Antibody substitutions against an HTH gntR-type domain-containing protein

The target is an HTH gntR-type domain-containing protein from Streptomycetaceae.

Target sequence: MAEYEWQRIARTIEEEIRSGRIPPGGALPGIVRLAEARGVADRTVRRALRDLRERGLIETLPHKGSFVVDPLPSTTAPEADQPSG

Starting antibody Fv, with VH and VL each numbered sequentially: VH: EVQLQESGPSLVKPSQTLSLTCSVTGDSVKRGSRSWIRKFPGNKLEYMGYITMSGYKYYHPSLKSRISITRDTSKNQHYLQLSSVTTEDTATYYCANEGQDYWGEGTLVTVSA VL: DIVLTQSPATLSVTPGDSVSLSCRASQSVDDELHWYQQKSHESPRLLIKYADELASGIPSRFSGSGSGTDFTLSINSVETEDFGMYFCQQTELPPYTFGGGTKLEIK

The predicted pose of the binder on its target:
Amino acid sequence: MAEYEWQRIARTIEEEIRSGRIPPGGALPGIVRLAEARGVADRTVRRALRDLRERGLIETLPHKGSFVVDPLPSTTAPEADQPSG
Amino acid sequence: EVQLQESGPSLVKPSQTLSLTCSVTGDSVKRGSRSWIRKFPGNKLEYMGYITMSGYKYYHPSLKSRISITRDTSKNQHYLQLSSVTTEDTATYYCANEGQDYWGEGTLVTVSA
Amino acid sequence: DIVLTQSPATLSVTPGDSVSLSCRASQSVDDELHWYQQKSHESPRLLIKYADELASGIPSRFSGSGSGTDFTLSINSVETEDFGMYFCQQTELPPYTFGGGTKLEIK
């Protein structure tokens, strides 16, 4: 099924967080830079980041930006890690 | 159902520390910052600060030297301490979740000699 | 600090009227503008988040619009339970701030 553009952005950022490419405590790029890098409107990125924040994966600090929470909320879904082993 | 309830003294003397507890009940599938807001006489609202799930804290700059927001996750509570109070700190104090779609009932704190 | 100016300070209407409440920011807050209702002896109740998203459980007669510096809360066909105070809040730039409120009262 098709997903909304902001959902795709939220999912791909979550994958980078869970893979450790953006580690716990690590900073996300700002909204403008993310929008440019992902080829989407600023508003789409804002919506994606709101989703990630509401789900407890990132937090936004005044005058400092958005950061991956440390420690990450646990995930117990076994199918989330495809058997690449 | 999520419920928040403030508790603490209703009267505090100038120069003392105001201490309030927010007790949270109900299962919340979305966790975020936990915040304190106060409403002064005359309907002026002030966002005081918050503590995040990871323990990071933000405080209003005008309160930064006197405020402490903390939590006890085992009791599902968070706390406000405001030191060196004056009569200008008389207000109704509310706790709220992130997004501010759940608020406590509010507790009036009067600072008076 | 971002100043939010709400107007009018008091709005007197008859139930059934449709009304608009204004909130103007001293600088752009993008869409990080939220609306609350507060009735006497009650806690604030979130109505609209992010300028135009209706909060859960809020009747569809409430709606929000605007972006940047100029925002409007609209109530289509005011009901008797809608009288009370209305506040806007910005969360774009710390310190987060509230408007001074609009009192909606029965004419």

All structures and outcomes here come from computed predictions of the interface, not from measurements of binding.

Trial 1. How does VL D31E, in CDR-L1, compare with the starting design?

Result: It underperforms in silico, so the starting design remains the running best. VL D31 forms a salt bridge with target R50, whereas the glutamate variant cannot be placed reliably on the target. Both side chains are acidic, which suggests that the extra methylene puts the charge in a less suitable position.

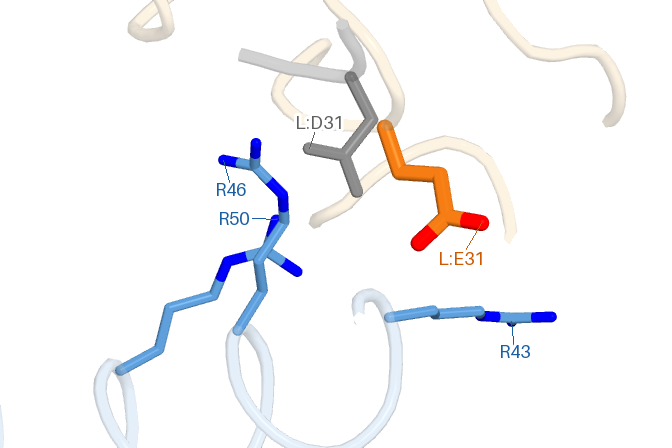
VL D31E near target R43, R46 and R50, with the old side chain in gray, the new one in orange and target residues in blue. Throughout, dashed lines are the polar contacts of just the one model drawn; a bond that most other predictions lack is treated as absent in the text.

Trial 2. What happens when VH Y56K, in CDR-H2, is combined with VL D30V, in CDR-L1?

Result: The pair outperforms the starting design in silico and becomes the running best. VH K56 keeps the tyrosine's contact with target L61 and adds a salt bridge to target E59. VL V30 rests against target R46, giving up the aspartate's salt bridge there. The antibody shifts, and VH S54 gains a hydrogen bond to the backbone of target D70. The new polar contacts may outweigh the lost one, but neither substitution is tested alone.

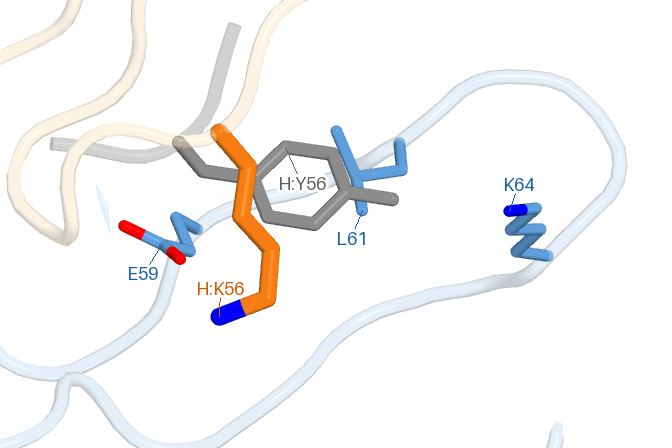
VH Y56K with target E59, L61 and K64.

Trial 3. What is the effect of VL L93N, which puts a polar amide in place of a hydrophobic side chain in CDR-L3?

Result: The variant roughly matches the running best in silico and is not kept. Neither residue makes a lasting contact with the target, which may explain the tolerance. Elsewhere, VH E98 loses its contact with target R53 at no evident cost.

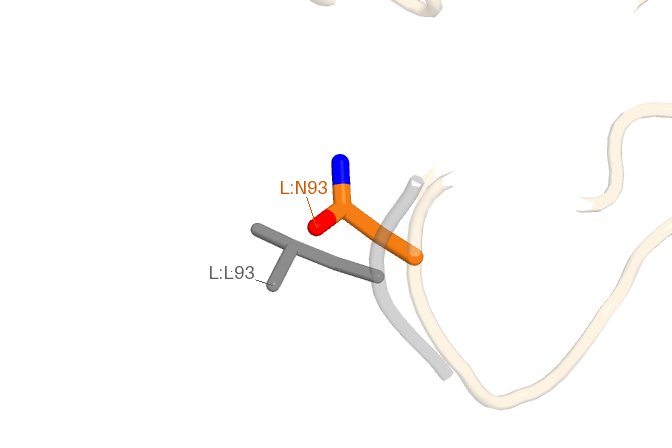
VL L93N, with no target residue close enough to be drawn.

Trial 4. How does the design respond to VL E92R, a charge reversal in CDR-L3?

Result: It underperforms by a wide margin in silico, and the glutamate stays. VL E92 forms a salt bridge with target R46, and with arginine in its place no dependable binding arrangement is predicted. The likely cause is that an attraction becomes a repulsion between two positive side chains.

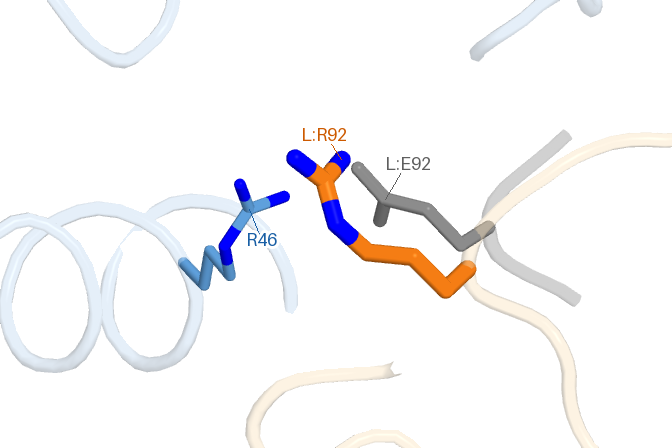
VL E92R beside target R46.

Trial 5. What follows from VH Y50V, which exchanges an aromatic ring in CDR-H2 for a small branched side chain?

Result: Valine outperforms tyrosine in silico and is carried forward. VH Y50 hydrogen-bonds to the backbone of target T60 and lies against target P62, while valine only grazes that proline. The antibody repositions, bringing VH K56 against target F67. Since direct contact at the substituted position diminishes, the benefit may come from giving the surrounding loop room to settle.

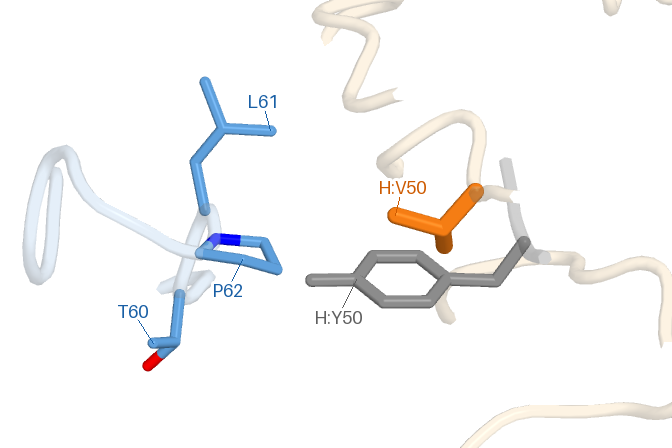
VH Y50V with target T60, L61 and P62.

Trial 6. How do VL D31S, in CDR-L1, and VL Y50V, in CDR-L2, fare together?

Result: In silico they underperform the running best, and both are dropped. Beforehand, target R50 has a salt bridge with VL D31 and leans on VL Y50. The serine instead hydrogen-bonds to target R43, and the valine scarcely reaches target R50. As the antibody shifts, that arginine also exchanges its salt bridge with VL E32 for one with VL E53. A poorer fit around target R50 is a plausible cause, though the two substitutions' shares are unknown.

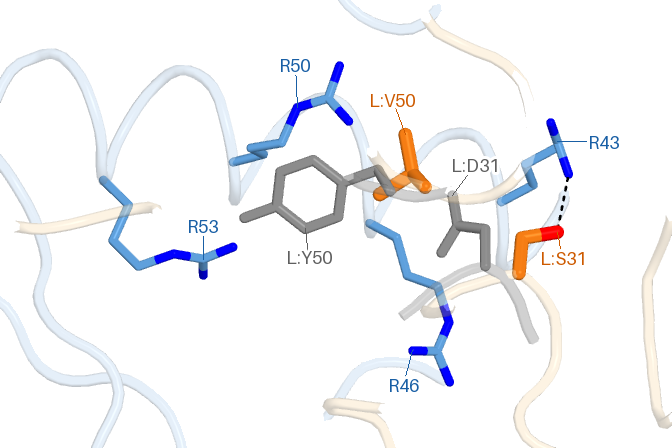
VL D31S and VL Y50V with target R43, R46, R50 and R53.

Trial 7. What comes of pairing VH T52R, in CDR-H2, with VL Y50A, in CDR-L2?

Result: This variant underperforms heavily in silico and is set aside. VH T52 sits against target E59 and hydrogen-bonds to it, while VL Y50 contacts target R50. The variant has no trustworthy modelled placement. Arginine could in principle pair with a glutamate, but it may be too long for this site. Its effect cannot be separated from the alanine's.

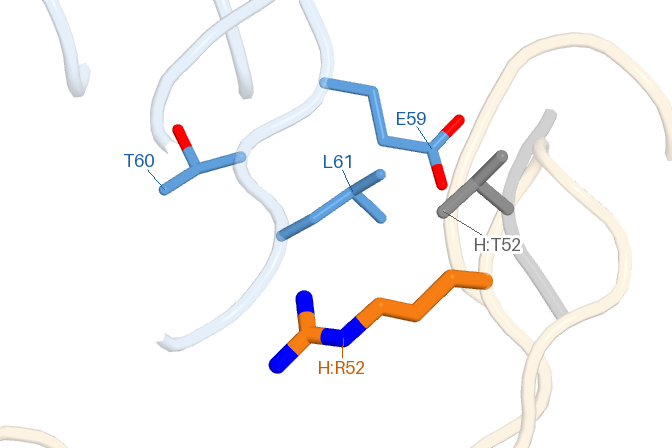
VH T52R with target E59, T60 and L61.

Trial 8. What do two larger side chains, VH S54Y in CDR-H2 and VL Y50W in CDR-L2, do to the design?

Result: They greatly underperform in silico, leaving the running best unchanged. VH S54 hydrogen-bonds to target E59 through both backbone and side chain, and also to the backbone of target D70. VL Y50 lies along target R50. With the substitutions, the complex is too uncertain to assign contacts. Tyrosine may crowd the serine's hydrogen-bond network, although tryptophan could contribute too.

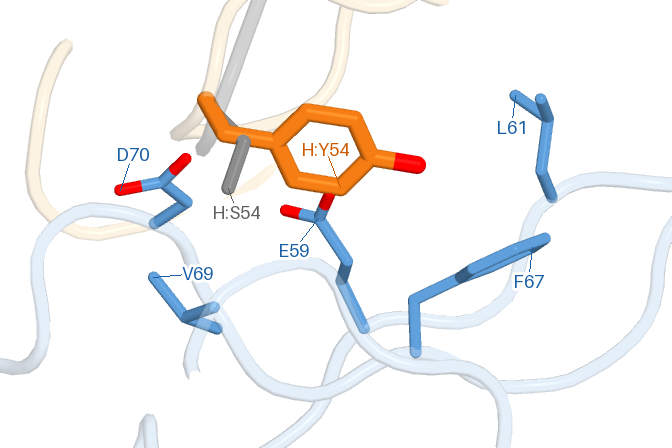
VH S54Y, laid onto the earlier design's pose, with target E59, L61, F67, V69 and D70.

Trial 9. Where does VH K57M, in CDR-H2, plus VL V30W, in CDR-L1, stand against the running best?

Result: The combination underperforms by a large margin in silico and is discarded. Lysine and methionine alike only brush target L61. The tryptophan keeps valine's contact with target R46 and also reaches target D42, while target R50 switches its salt bridge from VL E32 to VL E53. The bulky ring may disturb the neighbouring acidic residues, but the contacts do not clearly account for so large a drop.

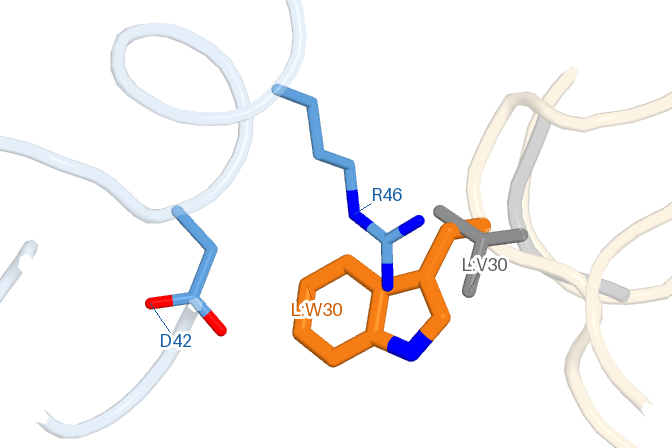
VL V30W with target D42 and R46.

Trial 10. What happens with VH E98K, in CDR-H3, alongside VL Y50R, in CDR-L2?

Result: The design underperforms sharply in silico, and neither substitution is kept. In the running best, VH E98 touches target R53 and VL Y50 touches target R50. The variant yields no reliable model of the complex. Each substitution brings positive charge toward a target arginine, so repulsion is a reasonable inference.

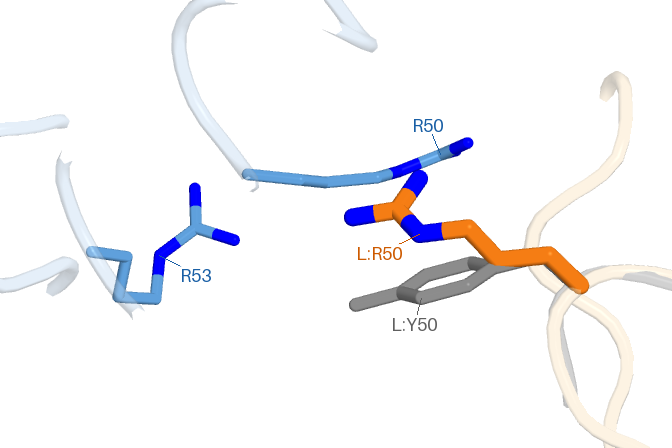
VL Y50R, laid onto the earlier design's pose, with target R50 and R53.

Trial 11. How do VH K56N and VH Y58D, both in CDR-H2, perform?

Result: Together they underperform severely in silico, so the running best stands. VH K56 forms a salt bridge with target E59 and touches target L61 and F67, while VH Y58 covers target L61, P62 and H63. The variant's position on the target is unresolved. A short, charged aspartate seems a poor replacement for a ring on this largely nonpolar patch, but this trial cannot divide the effect between the substitutions.

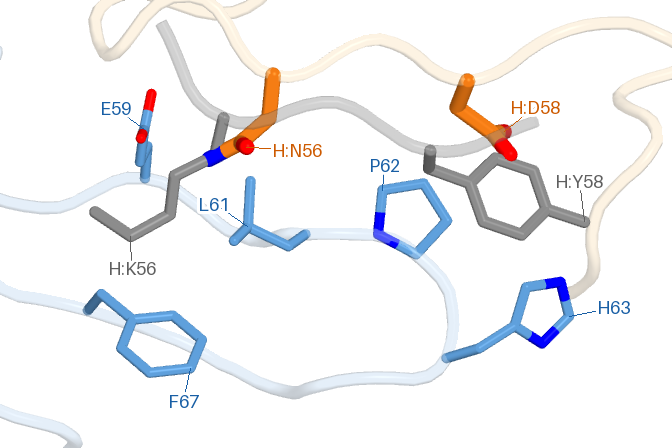
VH K56N and VH Y58D with target E59, L61, P62, H63 and F67.

Trial 12. What does VH M53P, which introduces a proline into CDR-H2, do?

Result: It outperforms the running best in silico and takes its place. Methionine touches target G56 and V69, and its backbone hydrogen-bonds to target E59. Proline lacks that bond and nestles against target E59 and V69. Because its ring restricts the backbone, it may hold the loop in a shape that suits this strand of the target.

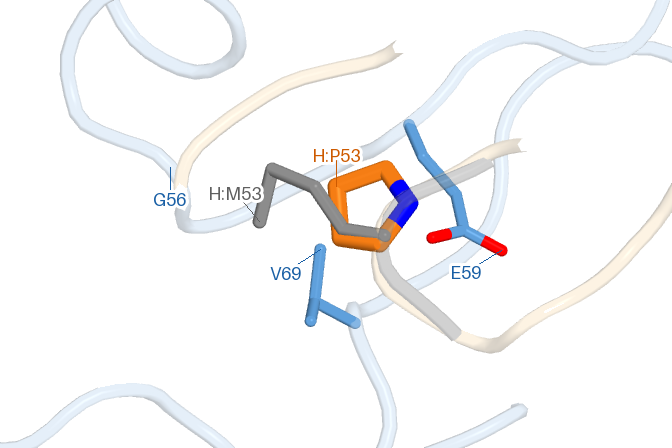
VH M53P with target G56, E59 and V69.

Trial 13. How does VH K56N fare when its partner is VL P94A, in CDR-L3?

Result: This pair outperforms in silico, and both substitutions join the running best. Asparagine replaces the salt bridge to target E59 with a hydrogen bond, keeping contact with target L61 but not F67. Alanine touches target P62 and H63, as proline does, and VH T52 gains contact with target L61. The smaller residues may allow a closer fit, although neither can be credited alone. Asparagine's acceptability here points to VH Y58D as the likelier problem in trial 11.

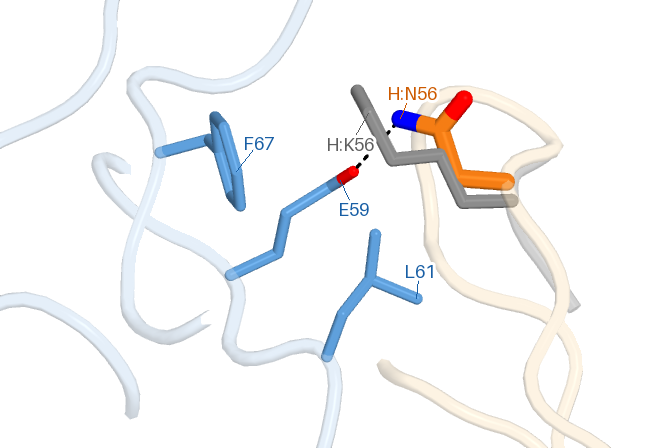
VH K56N with target E59, L61 and F67.

Trial 14. What is the effect of VL Y96G, in CDR-L3?

Result: Glycine underperforms in silico, and the tyrosine is retained. VL Y96 rests on target P62, whereas glycine has no persistent target contact. The antibody moves, separating VH V50, T52 and Y58 from target P62, L61 and H63, respectively. The ring therefore appears to support the seating of VH as well as making its own contact.

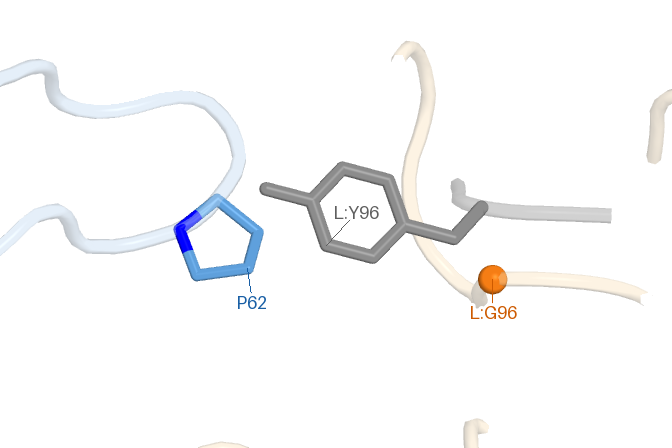
VL Y96G beside target P62.

Trial 15. How does VH P53S, placing a small polar residue in CDR-H2, compare with the running best?

Result: It strongly underperforms in silico, so proline stays. Serine trades proline's packing against target E59 and V69 for backbone and side-chain hydrogen bonds to that glutamate, and VL K49 gains a salt bridge with target E54. However, VH N56 loses its hydrogen bond to target E59, and VH Y58 leaves target H63. Proline outperforms both methionine and serine, which suggests that loop shape matters more here than additional hydrogen bonds.

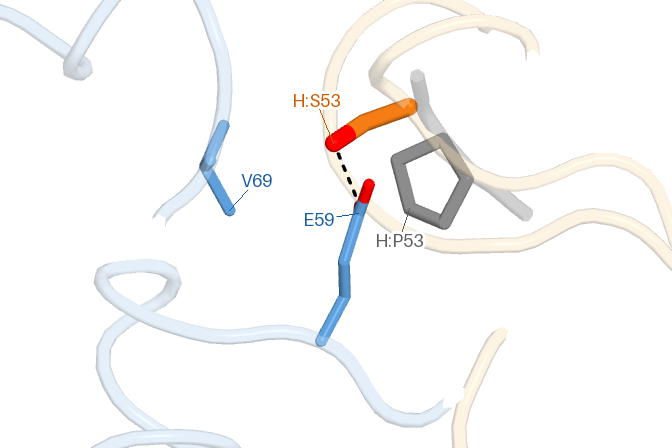
VH P53S with target E59 and V69.

Trial 16. What happens when VH Y58V is made in CDR-H2?

Result: The variant underperforms in silico and is not adopted. Tyrosine spans target P62 and H63, but valine reaches only the proline. VH V50 also parts from target P62, and VH T52 from target L61. Consistent with trial 11, this patch seems to favor a broad aromatic side chain over a short one.

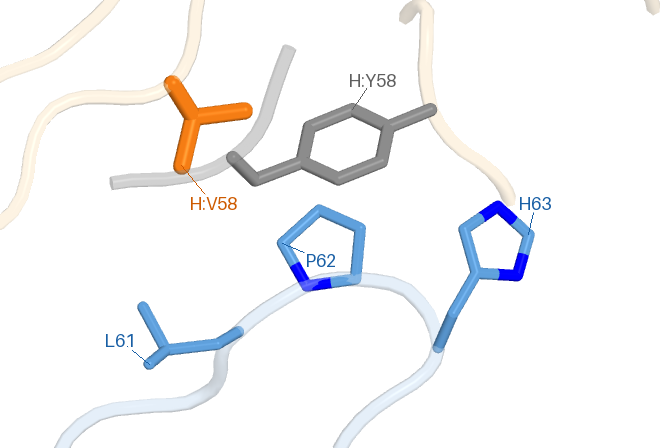
VH Y58V with target L61, P62 and H63.

Trial 17. How does VL Y50L, in CDR-L2, perform on its own?

Result: It is about level with the running best in silico and is not carried forward. Tyrosine contacts target R50, whereas leucine lies against target R46 and R47 and makes a backbone hydrogen bond to target R43. Target R50 loses its salt bridges with VL D31 and E32 and sits near the like-charged VL K49. Meanwhile, VL E32 gains packing against target R46, and VH E98 against target E54. These gains and losses may cancel. The tyrosine thus appears replaceable, so its loss alone need not explain trials 6, 7, 8 and 10.

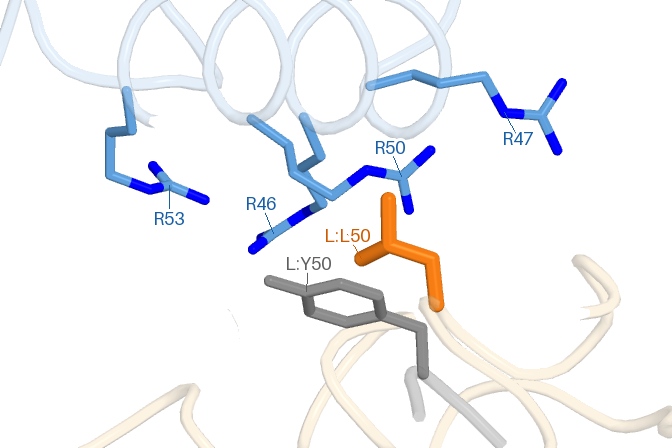
VL Y50L with target R46, R47, R50 and R53.

The overall best is the design from trial 13, which far outperforms the start in silico and has a confidently predicted interface. Relative to the start, it carries VH Y50V, M53P and Y56N, together with VL D30V and P94A.

Final design: VH: EVQLQESGPSLVKPSQTLSLTCSVTGDSVKRGSRSWIRKFPGNKLEYMGVITPSGNKYYHPSLKSRISITRDTSKNQHYLQLSSVTTEDTATYYCANEGQDYWGEGTLVTVSA VL: DIVLTQSPATLSVTPGDSVSLSCRASQSVVDELHWYQQKSHESPRLLIKYADELASGIPSRFSGSGSGTDFTLSINSVETEDFGMYFCQQTELAPYTFGGGTKLEIK

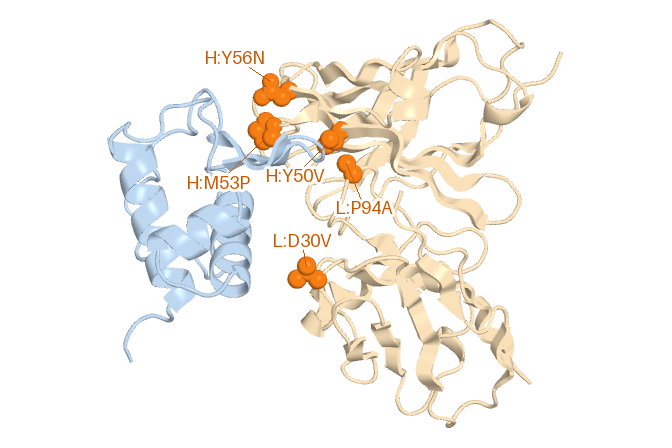
The whole final complex, with the target in pale blue, the binder in pale orange and side chains that differ from the start as orange spheres.

The predictions favor a binder that matches three patches on this target. Around target E59, they favor compact hydrogen-bonding residues, VH T52, S54 and N56, with proline at VH 53. Around target P62 and H63, they favor aromatic rings at VH 58 and VL 96, accompanied by the smaller VH V50 and VL A94. Facing target R46 and R50, they favor acidic residues at VL 31, 32 and 92, with aspartate preferred at VL 31. Valine serves at VL 30, and either tyrosine or leucine at VL 50.

The predictions argue against adding positive charge opposite the target's arginines, trimming the rings at VH 58 or VL 96, or replacing the proline at VH 53. On the less certain evidence of paired substitutions, they also disfavor bulky side chains at VH 52, VH 54 and VL 30.